A tryptophan in a surface loop is the most distinctive residue of this site on secondary thiamine-phosphate synthase from Gammaproteobacteria. The binder is a nanobody, numbered sequentially along its chain rather than by an antibody scheme. Every structure and outcome here is a computed prediction, untested by experiment.

Target sequence: MHSASTVLSLQTRGGQLVEFTTELERWVAQQPITEGLCSVWLRHTSAGLIVCENADPDVQRDLRRYLWDLVPDGDTRFVHTAEGPDDMPAHVRSVLTGCQLSIPIIAGQLQLGTWQGVFVWEFRAQSHRRTLAVSLLGV

Starting nanobody: QVQLQESGGGLVQAGGSLRLSCKASGITISDYTMTWYRQAPGKERELVALIKPDGKTRTVDSVKGRFTISRDNVQNTVYLEMNNLKPEDTAVYYCNAFDSRYGVEYWGQGTQVTVSS

Backbone model:
């Protein structure tokens, strides 16, 4: 049984999906694990961690529009307003999308399909630095 | 300054072939998902084919087997080879560059393809 861990840091812009698939695959390929699990943890409460299509930009455009319509900035139902109109909506979006991925490793490869990418989704209006903890466990 | 310049459009008979080119400057195309879109009069723009930075491609079902996307990284140019053209392929064809890491997108001006019956 082997384990390996790292921390990834990504610079984000407001509202953007930032793909880190290649970086993750490259790091996994350097590890002596052929069968196992890759765990990814987003260490933030105002961003999301998703698997999404990484090819057609219209998919990402539609997702952005849909989620901001569902959870708009400045919604008057929120009482937490001290950090601006986009803070509480970002927390809701984070709860809805989640902060973890579990990706199987088979034959030394992450089991992402051809069109699947892994993304950090920035839910705040301004740029941030977002950190991910990554752990592998397997044989 | 980023520019995407499409060329190779024109009038062609049904069953014919064309090769579209998209010459890029100001970016390196192998860092981008390069996509061909088309828009027929009175219709919404639709994806036709794309090539990802890693070289993997996607072609929509309506043109699968007839259209092929490729690129030449030395010439910084993306191609759409269109075979067995049909009147329903008539549209303005647009080149698009998209960097999914940063959400940056660029568009060309388009090139007209007209397929006569």
């Amino acid at each position: 049984m082997h384990s390996a861990s790292t921390v990834l840091s990504l610079q984000t812009r407001g509202g953007q999906l930032v793909e880190f698939t290649t970086e993750l695959e490259r790091w996994v390929a350097q590890q002596p694990i052929t069968e196992g699990l890759c765990s990814v943890w987003l260490r933030h409460t105002s961003a999301g961690l998703i698997v999404c299509e990484n090819a057609d930009p219209d998919v990402q455009r539609d997702l952005r529009r849909y989620l901001w319509d569902l959870v708009p900035d400045g919604d008057t139902r929120f009482v937490h307003t001290a950090e601006g109109p986009d803070d509480m909506p970002a927390h809701v979006r984070s709860v809805l999308t989640g902060c973890q991925l579990s990706i199987p490793i088979i034959a030394g490869q992450l089991q992402l399909g051809t069109w699947q990418g892994v993304f950090v989704w920035e839910f705040r209006a301004q740029s941030h630095r977002r950190t991910l903890a990554v752990s592998l466990l397997g044989v | 300054q980023v520019q995407l310049q499409e060329s190779g459009g024109g009038l062609v008979q049904a069953g014919g072939s064309l090769r579209l080119s998209c010459k890029a400057s100001g970016i390196t195309i192998s860092d981008y998902t390069m996509t061909w879109y088309r828009q027929a009069p009175g219709k919404e723009r639709e994806l036709v084919a794309l090539i990802k930075p890693d070289g993997k491609t996607r072609t929509v079902d309506s043109v699968k087997g007839r259209f092929t996307i490729s690129r030449d990284n030395v010439q910084n140019t993306v191609y759409l080879e269109m075979n067995n053209l049909k009147p329903e392929d008539t549209a303005v064809y647009y080149c698009n560059a998209f960097d999914s890491r940063y959400g940056v997108e660029y568009w060309g001006q388009g090139t007209q393809v007209t397929v006569s019956s």

Problem: The starting design has no reliable pose on the target. What happens when it takes T to S at position 57 in CDR2, along with D to N at position 99 and V to L at position 104 in CDR3?

Solution: Predicted binding is stronger, and this becomes the running best. A pose emerges in which the binder's S57 grazes the target's W115, while its N99 and L104 make no lasting contact. These contacts do not explain the gain, and no single mutation can be credited.

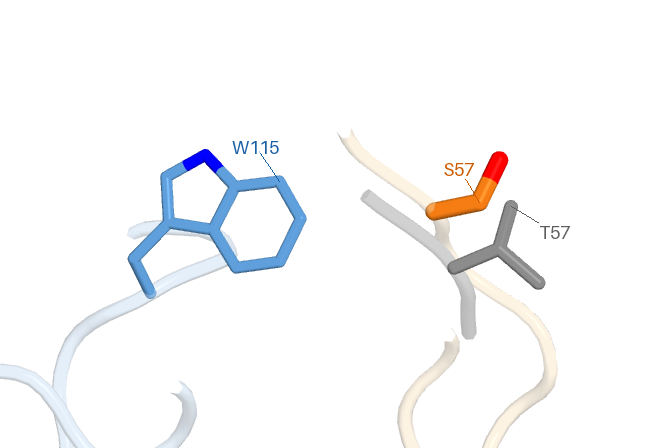
T to S at position 57 is shown near the target's W115, with the old side chain gray, the new one orange and target residues blue. Dashes in these pictures mark polar contacts in a single prediction; the text follows the consensus of the predictions, so the two can differ.

Problem: How does the running best respond to R to H at position 58, in CDR2?

Solution: Predicted affinity falls, so the arginine stays. It forms a salt bridge with the target's E53 and lies against W115. Histidine, shorter and mostly uncharged, keeps only the tryptophan contact. The binder's Y37, L50 and K52 also lose packing, which new CDR3 contacts apparently cannot offset.

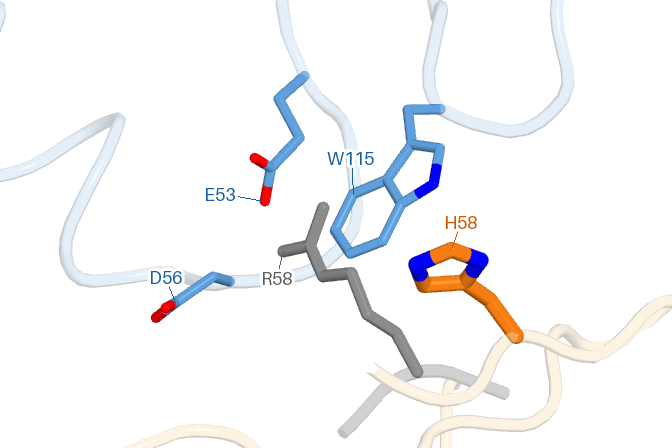
R to H at position 58 is shown with the target's E53, D56 and W115.

Problem: What comes of changing CDR3 by F to R at position 98, Y to T at position 102 and G to R at position 103?

Solution: Predicted binding is far weaker, and the trial is set aside. The binder's F98 had rested on the target's P57 and Q60, while Y102 and G103 made backbone hydrogen bonds to the target's R13. The variant has no dependable pose. Adding positive charge near R13 may be unfavorable, but the mutations cannot be separated.

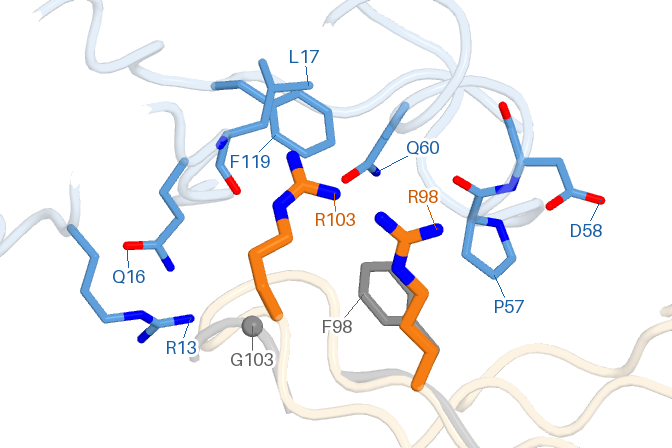
G to R at position 103 and F to R at position 98 are laid onto the earlier pose, near the target's R13, Q16, P57 and Q60.

Problem: What does T to W at position 33, in CDR1, do?

Solution: It is predicted to destabilize the complex greatly and is dropped. Threonine sits against the target's A55, whereas tryptophan leaves no reliable pose. The large ring probably lacks room beside this target loop.

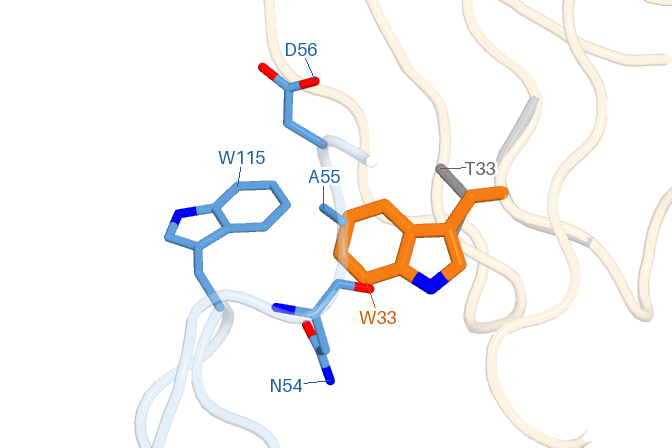
T to W at position 33 is laid onto the earlier pose, beside the target's N54, A55, D56 and W115.

Problem: How does R to M at position 101, in CDR3, fare?

Solution: Predicted affinity decreases sharply, and the running best stands. Arginine packs against the target's helical E23 and forms a salt bridge with it. With methionine, which is long but uncharged, the pose becomes uncertain, suggesting that length cannot replace charge.

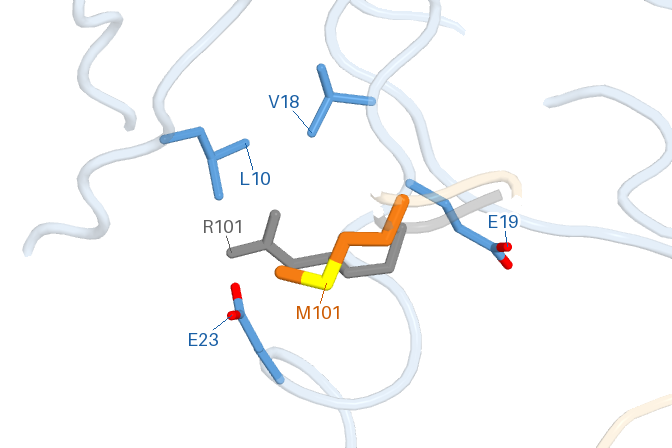
R to M at position 101 is shown with the target's L10, V18, E19 and E23.

Problem: What follows from R to T at position 58?

Solution: Predicted affinity is lower, so the mutation is not kept. Like histidine, threonine still touches the target's W115 but forfeits the salt bridge to E53. That shared loss points to the charge pair as arginine's advantage.

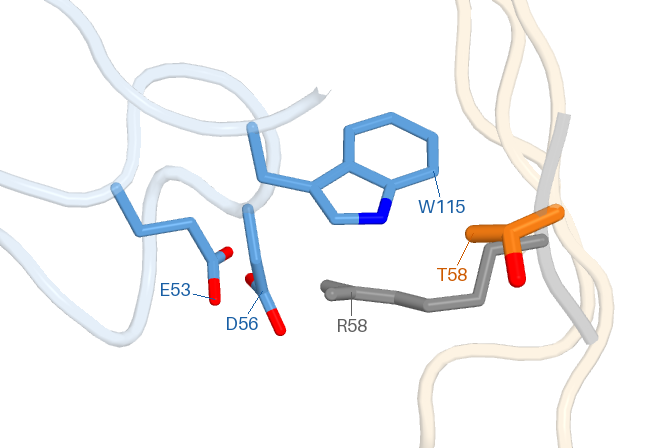
R to T at position 58 is shown with the target's E53, D56 and W115.

Problem: What is the effect of R to G at position 101?

Solution: Predicted binding is much weaker, and arginine is retained. Glycine has no side chain to pair with the target's E23, and no reliable pose remains. Extra loop flexibility may add to the cost.

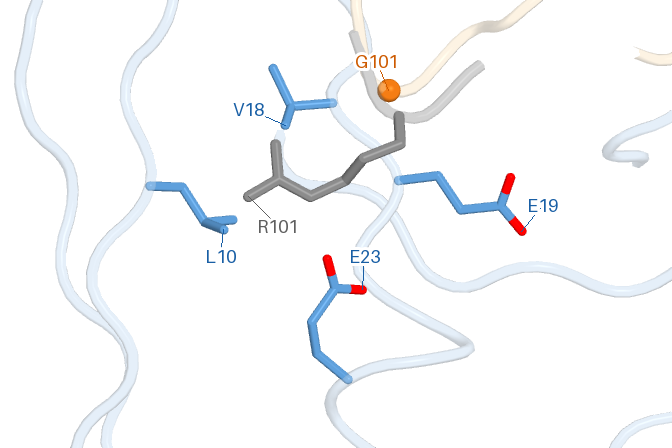
R to G at position 101 is shown with the target's L10, V18, E19 and E23.

Problem: What if S to L at position 57 and R to Y at position 58, in CDR2, join E to R at position 105, in CDR3?

Solution: Predicted affinity falls steeply, and none is carried forward. Before, the binder's S57 brushed the target's W115, its R58 paired with the target's E53, and its E105 paired with the target's R61. Now the model cannot place the binder with confidence. Removing salt bridges and setting arginine opposite arginine are plausible causes, though their shares are unknown.

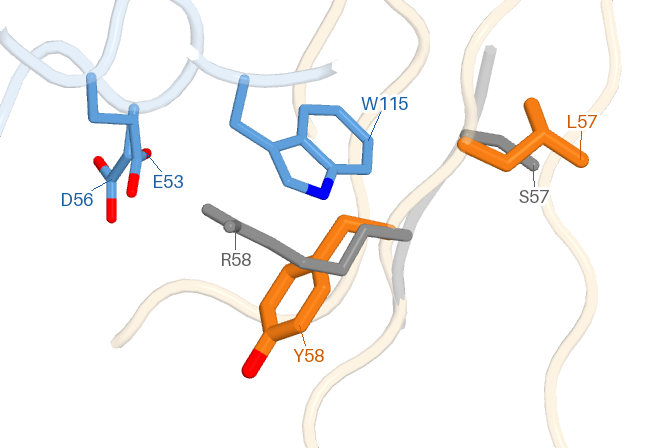
R to Y at position 58 and S to L at position 57 are laid onto the earlier pose, near the target's E53, D56 and W115.

Problem: What results from S to T at position 100, in CDR3?

Solution: Predicted affinity rises, giving a new running best. Threonine keeps serine's hydrogen bonding to the target's strand residue E19, including the backbone-to-backbone link, and adds packing there, presumably through its extra methyl group. Elsewhere, the binder's Y37 gains a hydrogen bond to the target's D58, while its R101 loses packing on E23.

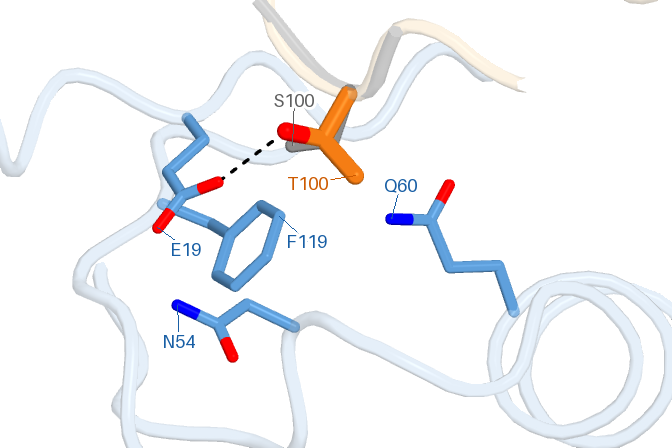
S to T at position 100 is shown with the target's E19, N54, Q60 and F119.

Problem: How do S to T at position 57, T to S at position 100 and Y to R at position 102 act together?

Solution: They are predicted to destabilize the complex severely and are discarded. With no trustworthy pose, the binder's light touch on W115, its hold on E19 and Y102's backbone hydrogen bonds to the target's R13 and Q16 are no longer seen. Serine at position 100 supported a pose earlier, so that reversal alone is an unlikely explanation.

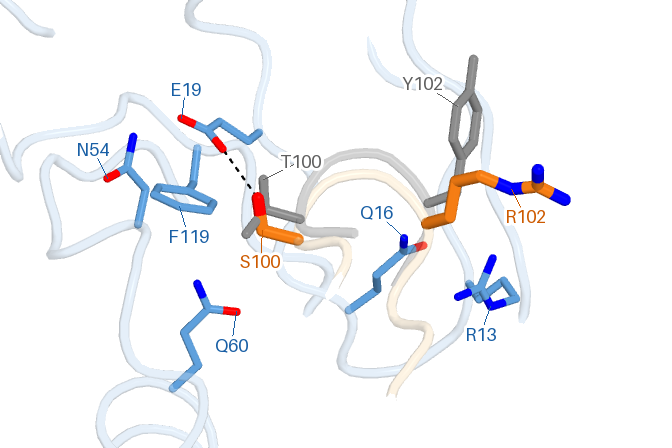
T to S at position 100 and Y to R at position 102 are shown with the target's R13, Q16, E19 and F119.

Problem: Where does R to S at position 101 lead?

Solution: Predicted binding is weaker, leaving the running best unchanged. Arginine's salt bridge to the target's E23 and its packing on V18 give way to a hydrogen bond with the target's E19 backbone. A pose survives, but this neutral replacement also appears unable to make up for the charge pair.

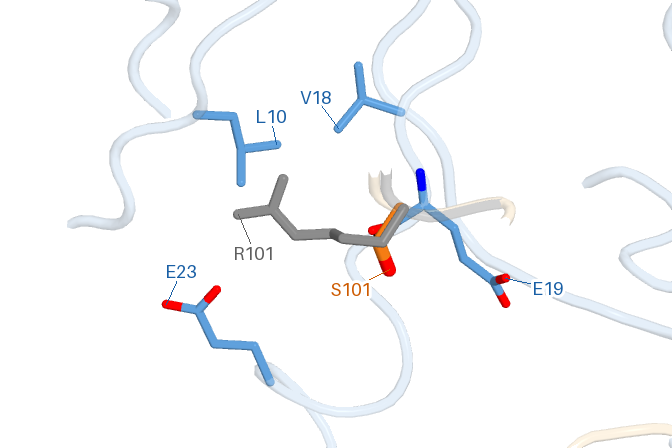
R to S at position 101 is shown with the target's L10, V18, E19 and E23.

Problem: What happens with L to M at position 50, in CDR2?

Solution: Predicted affinity decreases, so leucine stays. Both side chains lie against the target's A55 and D56, and methionine also reaches W115. However, the binder's Y37 gives up its hydrogen bond and packing with the target's D58, bonding to D56 instead. That shift may outweigh the added contact.

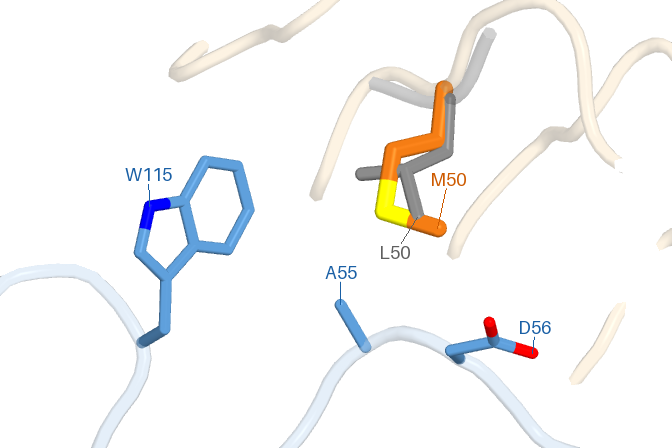
L to M at position 50 is shown with the target's A55, D56 and W115.

Problem: What is the combined effect of S to W at position 57, T to S at position 100 and R to K at position 101?

Solution: Predicted affinity is lower, and the set is not adopted. The new tryptophan only skims the target's W115, as serine did. The binder's S100 keeps its hydrogen bonding to E19 but packs against the target's F119 instead. Lysine preserves the E23 salt bridge and packs there rather than on V18. Undoing the threonine probably contributes, but lysine's own effect is unresolved.

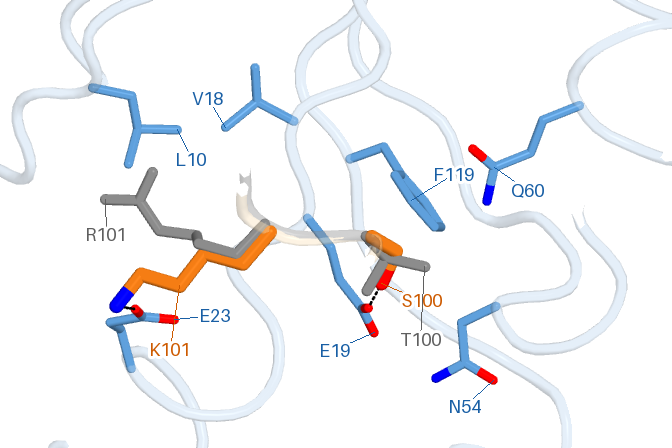
T to S at position 100 and R to K at position 101 are shown with the target's V18, E19, E23 and F119.

Problem: How does the design respond to T to N at position 33 in CDR1, with F to M at position 98 and G to A at position 103 in CDR3?

Solution: Predicted affinity increases, and this becomes the running best. Threonine only grazed the target's N54 and A55, whereas asparagine hydrogen-bonds to the N54 backbone. Methionine keeps phenylalanine's contact with the target's P57 but not Q60. Alanine turns glycine's faint contacts into a backbone hydrogen bond to the target's R13 and packing on Q16.

Elsewhere, the binder's R58 gains a salt bridge to D56, its R101 shifts packing from V18 to E23, and its Y102 loses the bond to Q16. The credit belongs to the set as a whole.

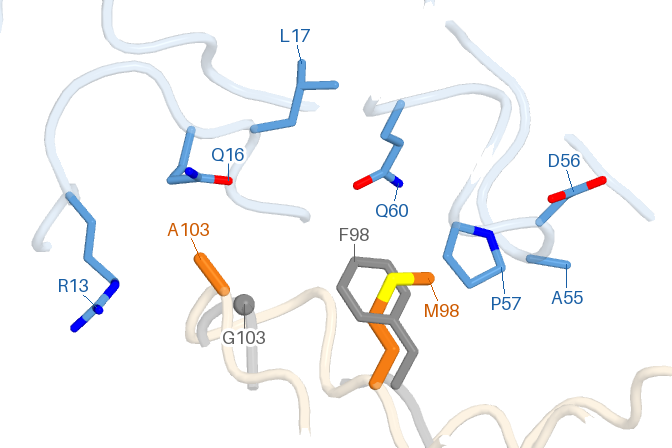
F to M at position 98 and G to A at position 103 are shown with the target's R13, Q16, P57 and Q60.

Problem: What does P to K at position 53, in CDR2, bring?

Solution: It is predicted to stabilize the complex and is kept. Proline had no lasting target contact, and lysine merely brushes the target's T22. The binder's K56 now lies against W115, while its R58 loses the D56 salt bridge and its R101 loses packing on E23. Removing the rigid proline may let CDR2 settle differently, but the contacts do not clearly explain the gain.

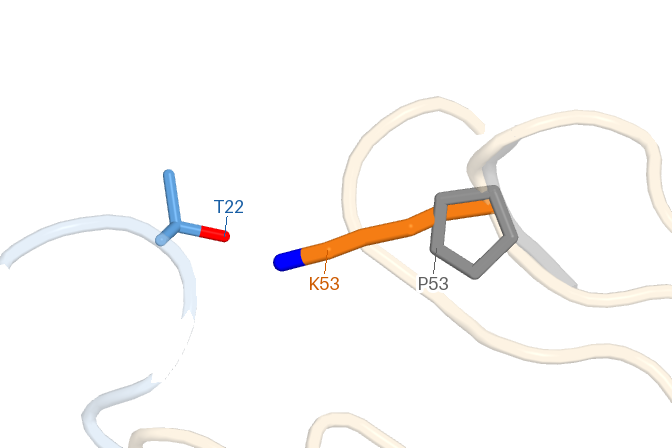
P to K at position 53 is shown with the target's T22.

This design is the best overall, with a confident modelled interface and far stronger predicted binding than the start. It carries the mutations to N33, K53, S57, M98, N99, T100, A103 and L104.

Final nanobody: QVQLQESGGGLVQAGGSLRLSCKASGITISDYNMTWYRQAPGKERELVALIKKDGKSRTVDSVKGRFTISRDNVQNTVYLEMNNLKPEDTAVYYCNAMNTRYALEYWGQGTQVTVSS

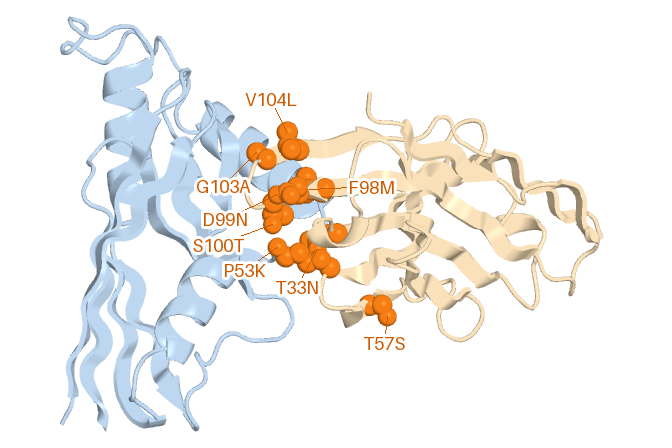
The whole final complex shows the target in pale blue and the binder in pale orange, with side chains that differ from the start as orange spheres.

The predictions favor a binder that answers this target's charges: arginine at position 58 for E53, arginine at position 101 for E23, and glutamate at position 105 for R61, although that position was never changed alone. They also favor threonine at position 100, hydrogen-bonding to and packing against the target's E19.

Around these, the binder's L50, K52, K56 and R58 cover the target's W115, its framework Y37 hydrogen-bonds to D58 and R61, and its framework L47 rests on D56. The best design also has a modest polar side chain at position 33 for the target's N54 backbone, a hydrophobic one at position 98 for P57, and a small one at position 103 beside Q16. The predictions argue against neutral replacements at positions 58 and 101, a bulky ring at position 33, and methionine at position 50, where extra packing comes with the loss of Y37's hold on D58.